# Fitting a minibinder to CbpM

A helix that mixes leucines with acidic and basic residues poses a chemical problem: a binder must cover the greasy patches while accommodating the charges beside them. Such a helix forms most of this site on the target, chaperone modulatory protein CbpM from Rhodobacterales.

Target sequence: MTSQTTLTKTRLLDGKWEGVLTVPETAPAPQIEVLVDDHRIENVEVHAAEGTGRWTLRVPIPPEAISDGMQVFVIRDRADENRVLNSFCILAGEMLSDTLQAEVTLLRAELDMLKRAFRRHCVESGDA

Starting 84-residue minibinder: SKMQADLQLLLNAVLPEMRRAVKKIKEETAGNARKRRMILRWLRKYLRKFITDTAKETLPKLAPKFVEAALREFDREFDKAANS

Predicted complex (target, then binder):
Amino acid sequence: MTSQTTLTKTRLLDGKWEGVLTVPETAPAPQIEVLVDDHRIENVEVHAAEGTGRWTLRVPIPPEAISDGMQVFVIRDRADENRVLNSFCILAGEMLSDTLQAEVTLLRAELDMLKRAFRRHCVESGDA
Amino acid sequence: SKMQADLQLLLNAVLPEMRRAVKKIKEETAGNARKRRMILRWLRKYLRKFITDTAKETLPKLAPKFVEAALREFDREFDKAANS
Repeated sequence: MTSQTTLTKTRLLDGKWEGVLTVPETAPAPQIEVLVDDHRIENVEVHAAEGTGRWTLRVPIPPEAISDGMQVFVIRDRADENRVLNSFCILAGEMLSDTLQAEVTLLRAELDMLKRAFRRHCVESGDA
Repeated sequence: SKMQADLQLLLNAVLPEMRRAVKKIKEETAGNARKRRMILRWLRKYLRKFITDTAKETLPKLAPKFVEAALREFDREFDKAANS
């Protein structure tokens, strides 16, 4: 059994991204933060679901995100050092293909690792 | 200076990531030039922001003109990758 919260997408419907959170059996209600372009999304809903440690997450997609261009939504667990639970992208009002979404997710993870390594380097070398 | 050298190191580390992402985007958007342009525009903006924010956070005493020069080099390399 994992000791970490997981989040699985169920659907995108009626302007909401929906998923199921599975938390460790003894954990309290999950504390979820959703960001788009570093801005927190308001009105994120977390409701208890049937089954121990299961919760429904509903993320409203703001109308501003339904525009030309691409928007990346990042869903983080505030109780676990803001660990990314899931992400999704909207391109001109549609989702990216699974393959492109996976690439965006990988890129973000690798850049996070790069930033941490670079910060350590700058501290150790006296720049920071 | 040492901070200028570290900024170049940051840029050199970002470029392979940029090239991998550009290649994947081109592969996955073959036949849809409009979609490819939109995603590539997002990618460029995202990576420029990453470079700027990281430099600001870790090299705060570095004069802005050096970050601007690094972004110009990044843009040149981006254009090479996107147009190859």

All structures and binding outcomes here are computational estimates, and none has been measured. Each round makes substitutions in the incumbent, the best binder design so far.

## Round 1: R34G

Binder Arg34, in helix 2, has no lasting contact with the target. Which binds more strongly, R34G or the incumbent?

Neither; they look equivalent in the prediction. Gly34 also stays clear of the target, so this side chain seems dispensable.

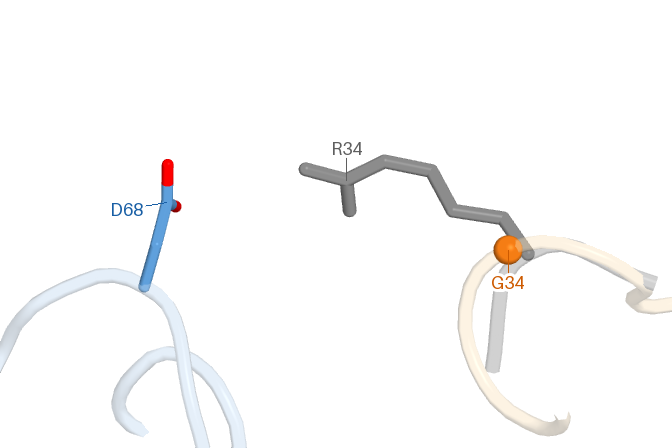
R34G is shown with target Asp68, with the old side chain in gray, the new one in orange and the target in blue. In every panel, a dashed line is a polar contact in that particular model; the text goes by what most predictions agree on, which may be fewer bonds.

## Round 2: E57D

Binder Glu57, in helix 2, forms salt bridges with target Lys115 and Arg119. Does E57D strengthen or weaken the complex?

It is predicted to do neither. The shorter Asp57 keeps only the bridge to target Arg119, suggesting that the other adds little.

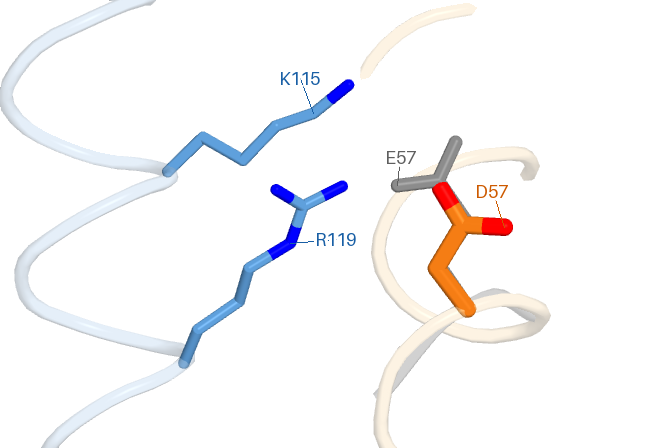
E57D is shown with target Lys115 and Arg119.

## Round 3: F50Y

Binder Phe50, in helix 2, rests against target Leu111, Leu114 and Lys115. What happens to affinity with F50Y?

Predicted affinity holds steady. Tyr50 keeps those contacts and adds hydrogen bonds to the backbone of target Leu111 and Lys115. These may only repay the cost of taking its hydroxyl out of water.

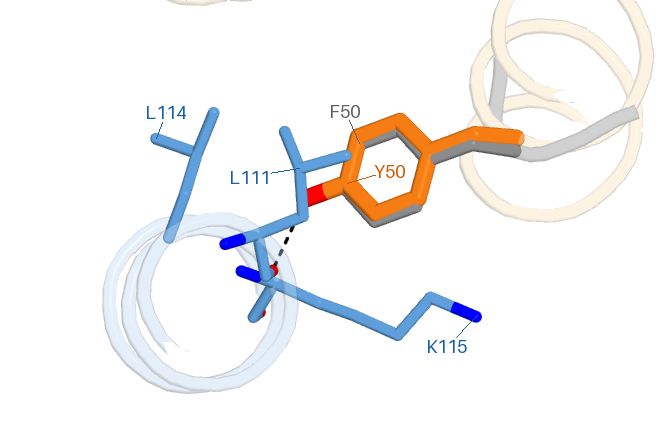
F50Y is shown with target Leu111, Leu114 and Lys115.

## Round 4: E17D

Binder Glu17, in helix 1, touches target Leu111 and the like-charged Glu110. True or false: with E17D, the binder no longer binds as well as the incumbent?

False; it is predicted to bind about as well. Asp17 now touches target Leu107 but remains near Glu110, so any repulsion probably persists.

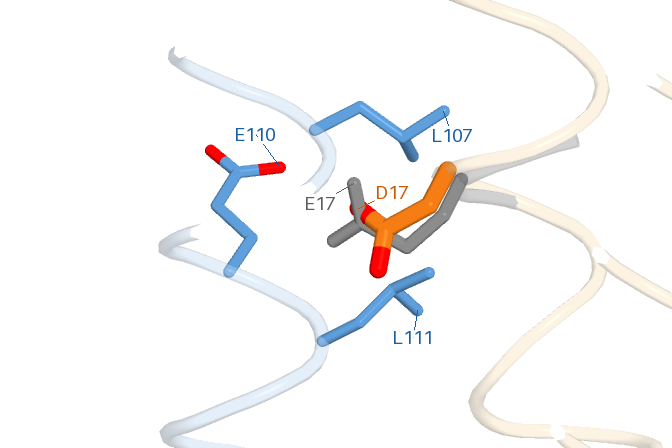
E17D is shown with target Leu107, Glu110 and Leu111.

## Round 5: L47W

Binder Leu47, in helix 2, leans on target Leu111. Hypothetically, would L47W make binding worse or better?

Far worse, by the prediction. The variant cannot be placed reliably on the target, so its contacts are unknown. Tryptophan may be too bulky for this space.

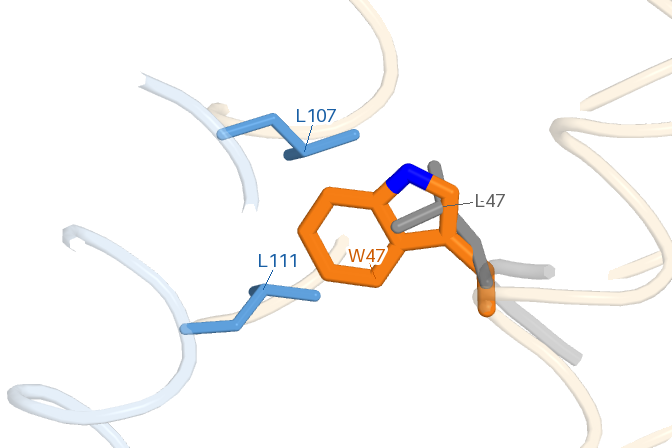
L47W is shown with target Leu107 and Leu111.

## Round 6: M3L, D6S and E17D

In binder helix 1, Met3 touches target Asp127. Binder Asp6 lies near that same acid, contacts target Phe118 and hydrogen-bonds to His121, while binder Glu17 meets target Glu110 and Leu111. How does the combination of M3L, D6S and E17D rank against the incumbent?

They are about level in modelled binding. Binder Leu3 still touches target Asp127, and binder Ser6 moves its hydrogen bond there, perhaps an even trade. Binder Asp17 remains beside target Glu110.

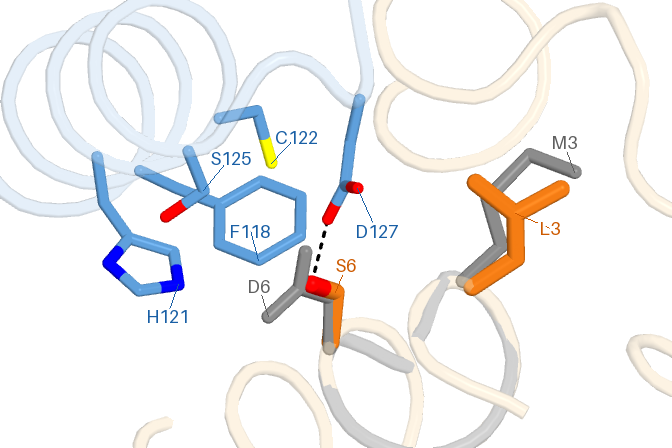
D6S and M3L are shown with target Phe118, His121, Cys122, Ser125 and Asp127.

## Round 7: F50L

The ring of binder Phe50 spans target Leu111, Leu114 and Lys115. Does F50L strengthen or weaken the complex?

It greatly weakens the modelled complex. Leu50 retains target Leu111 and Lys115 but loses Leu114. Both side chains are hydrophobic, so the ring's reach and flat shape probably matter.

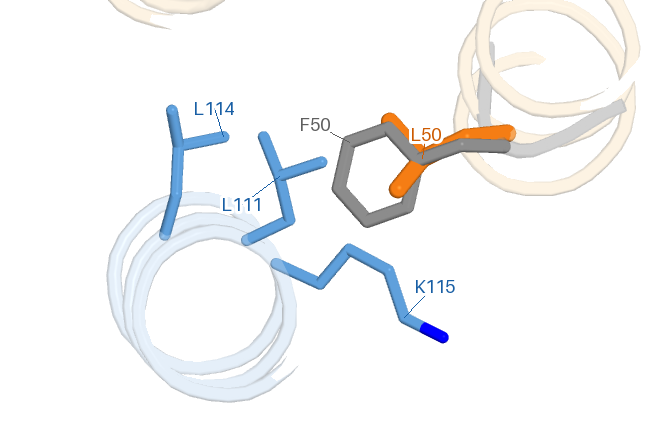
F50L is shown with target Leu111, Leu114 and Lys115.

## Round 8: M38I, L43K and E57K

In helix 2, binder Met38 contacts target Gly69, Leu91 and Ala92, binder Leu43 grazes target Leu107, and binder Glu57 pairs with target Lys115 and Arg119. What happens to affinity with M38I, L43K and E57K?

Predicted affinity falls sharply, and no dependable bound arrangement emerges. One new lysine may face hydrophobic surface and the other positive charges, but no single substitution can be blamed.

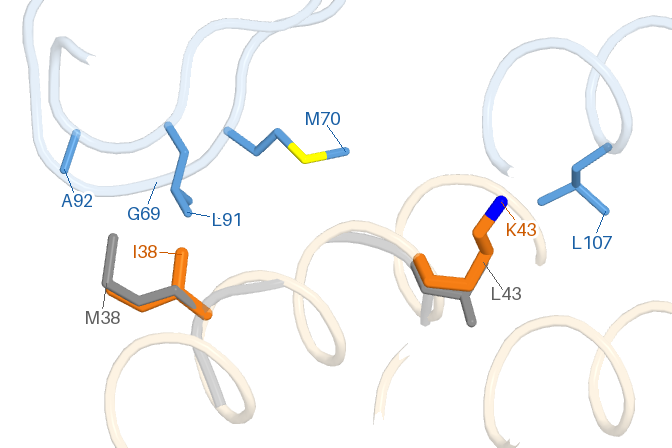
M38I and L43K, laid onto the incumbent's pose, are shown with target Gly69, Met70, Leu91, Ala92 and Leu107.

## Round 9: A21R, F50R and T58I

Binder Ala21, in helix 1, brushes target Glu103 and Leu107. In helix 2, binder Phe50 covers target Leu111, Leu114 and Lys115, and binder Thr58 meets target Phe118, Arg119 and Cys122. True or false: A21R, F50R and T58I together impair binding?

False; predicted binding is about as good. Binder Arg21 forms a salt bridge with target Glu103, and binder Ile58 keeps threonine's partners. Binder Arg50 touches target Leu111 and pairs with Asp112, though near the like-charged Arg108. The new bridges may offset the missing ring.

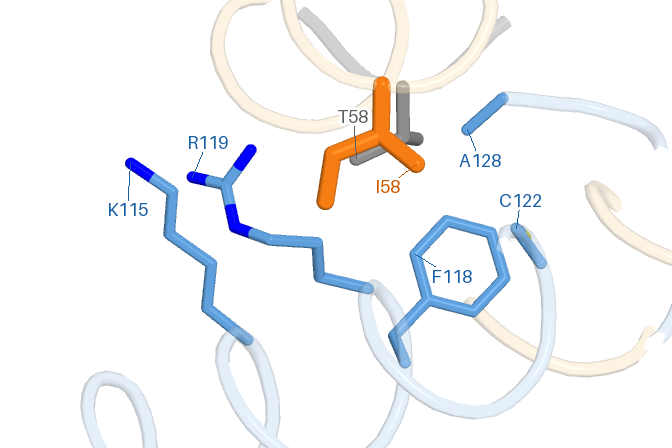
T58I is shown with target Lys115, Phe118, Arg119, Cys122 and Ala128.

## Round 10: F50M

The incumbent still has Phe50 against target Leu111, Leu114 and Lys115. Would F50M make it a worse binder or a better one?

Worse, as computed. Like leucine, Met50 holds target Leu111 and Lys115 but misses Leu114. It seems to give up the ring's coverage without arginine's compensating salt bridge.

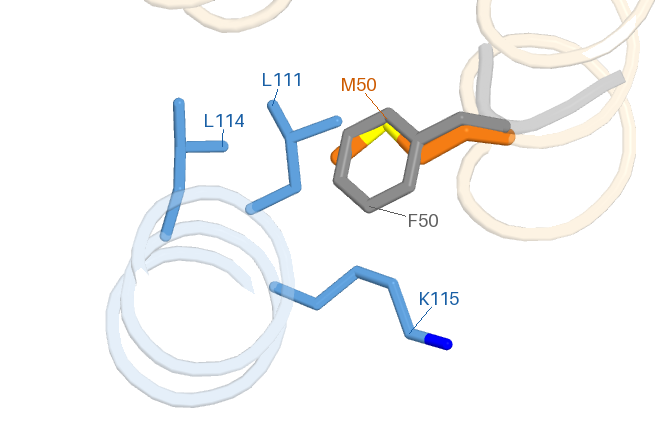
F50M is shown with target Leu111, Leu114 and Lys115.

## Round 11: L10K

Binder Leu10, in helix 1, sits against target Phe118. Which binds more strongly, L10K or the incumbent?

The incumbent does, in the prediction. Lys10 still reaches target Phe118, but binder Asp6 loses its hold on target Phe118 and His121. A charge on this hydrophobic patch may unsettle its neighbours.

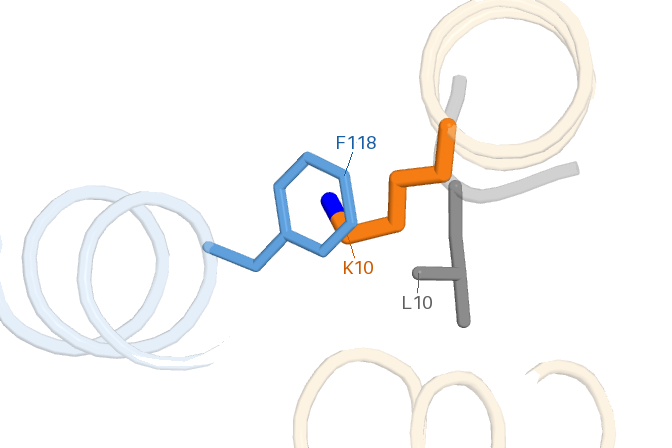
L10K is shown with target Phe118.

## Round 12: D6S, Y46W and F50Y

Binder Asp6 meets target Phe118 and His121. In helix 2, binder Tyr46 lies on target Leu107, Arg108 and Leu111, and binder Phe50 on target Leu111, Leu114 and Lys115. Do D6S, Y46W and F50Y strengthen or weaken the complex?

Together they are predicted to do neither. Binder Ser6 hydrogen-bonds to target Asp127, and binder Tyr50 to the target backbone. Both new rings keep the old rings' partners, which may be why little changes.

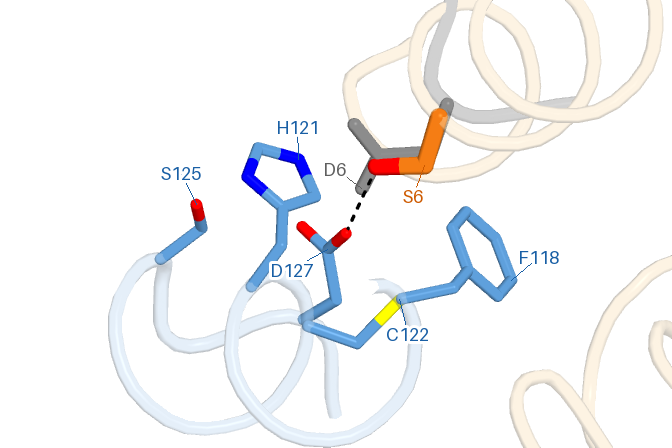
D6S is shown with target Phe118, His121, Cys122, Ser125 and Asp127.

## Round 13: L9K, I39K and L43W

Binder Leu9, in helix 1, touches target His121. In helix 2, binder Ile39 nestles among target Met70, Leu91 and Leu96, and binder Leu43 skims target Leu107. What happens to affinity with L9K, I39K and L43W?

Computed affinity drops steeply, leaving no trustworthy picture of the complex. Burying Lys39 in a hydrophobic cluster is a plausible cause, though either companion could contribute.

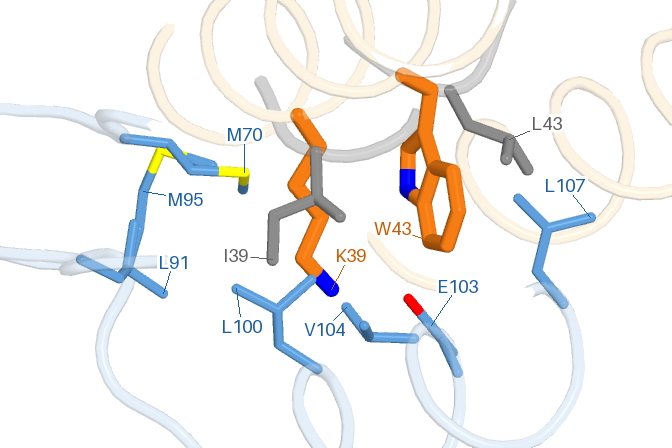
I39K and L43W are shown with target Met70, Leu91, Met95, Leu100, Glu103, Val104 and Leu107.

## Round 14: R34H

Binder Arg34 has no regular partner on the target. True or false: R34H binds less well than the incumbent?

False; it is expected to bind about equally. His34 finds no partner either, which again suggests a tolerant position.

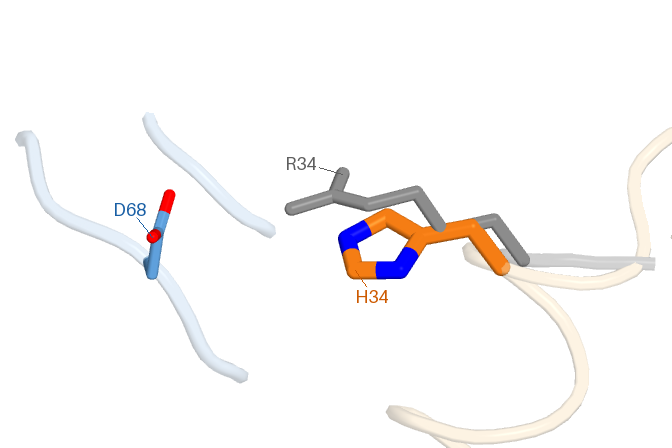
R34H is shown with target Asp68.

## Round 15: K2N, R20V and K35G

In helix 1, binder Lys2 contacts target Ser125 and Asp127, while binder Arg20 bridges to target Glu103 and Glu110 and touches Leu106. Binder Lys35, in helix 2, lies against target Leu91. Would K2N, R20V and K35G make binding worse or better?

Neither, by the prediction. Binder Asn2 and Gly35 make only glancing contacts, and Val20 makes none that lasts. The lost interactions may be exposed to water, where salt bridges often contribute little.

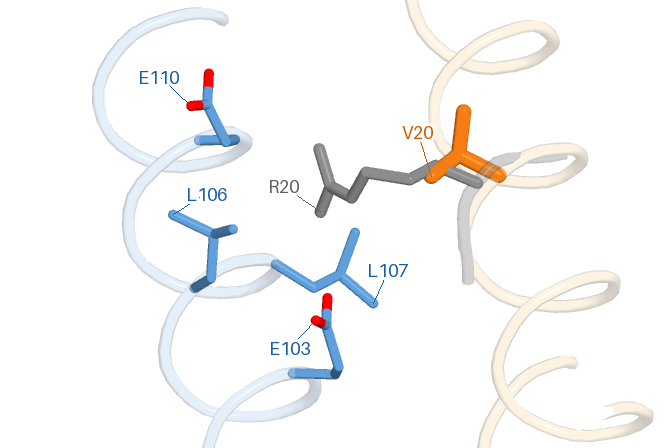
R20V is shown with target Glu103, Leu106, Leu107 and Glu110.

## Round 16: T54G

Binder Thr54, in helix 2, fits against target Lys115 and Phe118. How does T54G rank against the incumbent?

The incumbent is predicted to bind more strongly. Gly54 scarcely reaches target Phe118. Removing the side chain probably leaves a gap, and glycine may also loosen the helix.

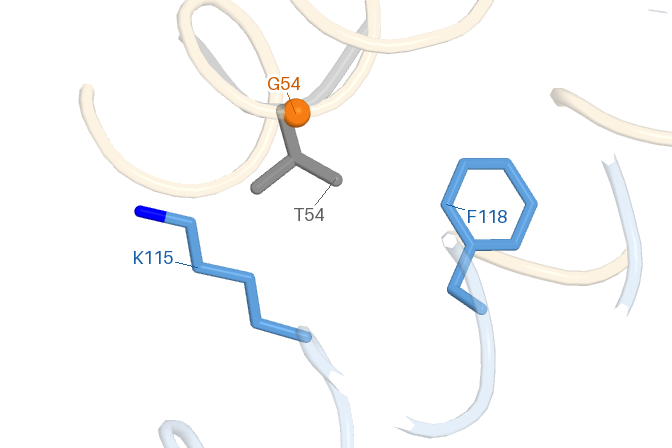
T54G is shown with target Lys115 and Phe118.

## Round 17: E17L

The incumbent, still the starting design, holds its Glu17 against target Leu111 and the acidic Glu110. Does E17L strengthen or weaken the complex?

It strengthens the predicted complex, and this variant becomes the incumbent. Leu17 touches target Glu110 without bringing a negative charge. Since aspartate keeps that charge and gains nothing, relief of repulsion is the likely reason. Binder Leu10 also picks up target Leu114.

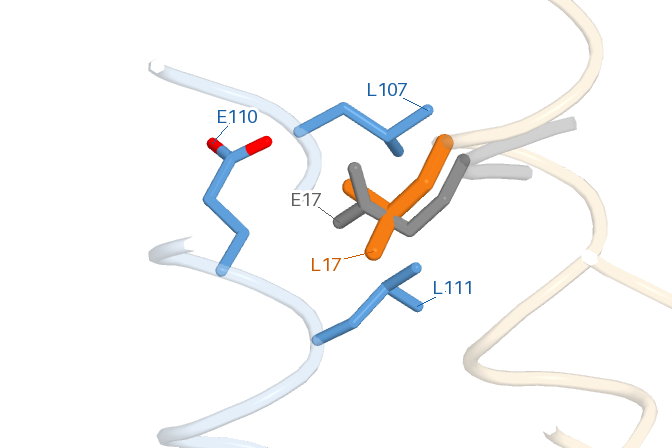
E17L is shown with target Leu107, Glu110 and Leu111.

## Round 18: Y46W, T58N and F66H

In the new incumbent, Tyr46 touches target Arg108 and Leu111 and hydrogen-bonds to the arginine. Binder Thr58 meets target Phe118, Arg119 and Cys122, while binder Phe66, in helix 3, has no consistent target partner. What happens to affinity with Y46W, T58N and F66H?

Predicted affinity rises, and all three are kept. Binder Trp46 spans target Val104, Leu107, Arg108 and Leu111. Binder Asn58 keeps threonine's partners, and His66 stays off the interface. The broader ring may help, but Y46W brings no net gain with different companions in round 12, so the credit belongs to the set.

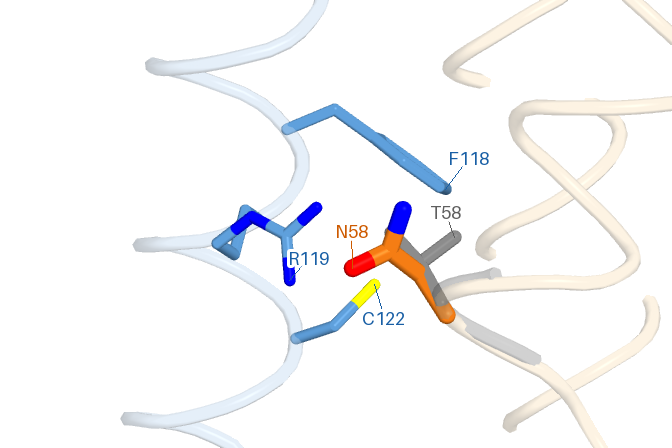
T58N is shown with target Phe118, Arg119 and Cys122.

## The resulting design

The best design carries E17L, Y46W, T58N and F66H, and is predicted to bind far better than the starting one.

Final sequence: SKMQADLQLLLNAVLPLMRRAVKKIKEETAGNARKRRMILRWLRKWLRKFITDTAKENLPKLAPKHVEAALREFDREFDKAANS

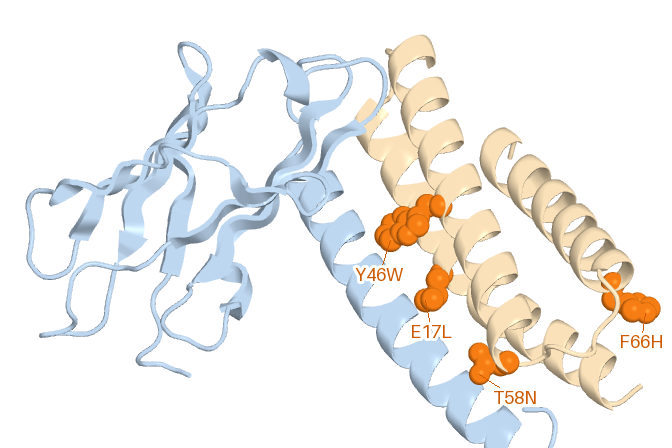
The whole final complex is shown with the target in pale blue, the binder in pale orange and the side chains that differ from the start as orange spheres.

## What CbpM wants from a binder

The predictions favor broad side chains from binder helix 2 along the target's leucine-rich helix. Binder position 50 suits phenylalanine or tyrosine, which reach target Leu114. Leucine and methionine fall short, and arginine holds level in the one combination tested. Position 46 accepts tyrosine or tryptophan, with tryptophan in the best design. Nearby, the predictions prefer the binder's Leu47 to a bulky tryptophan.

Around target Phe118, they favor hydrophobic leucine at binder position 10 and a side chain such as threonine at 54. Opposite target Glu110, they favor neutral leucine over an acid at binder position 17. There is more freedom at binder position 34 and, judging from combined substitutions, at 2, 3, 6, 20, 35 and 58.

The models argue against lysine at binder position 10 and glycine at 54. Less certainly, because the evidence comes from grouped substitutions, they favor keeping the binder's hydrophobic Ile39 and Leu43, retaining an acid at 57 opposite target Arg119, and avoiding lysine at all three.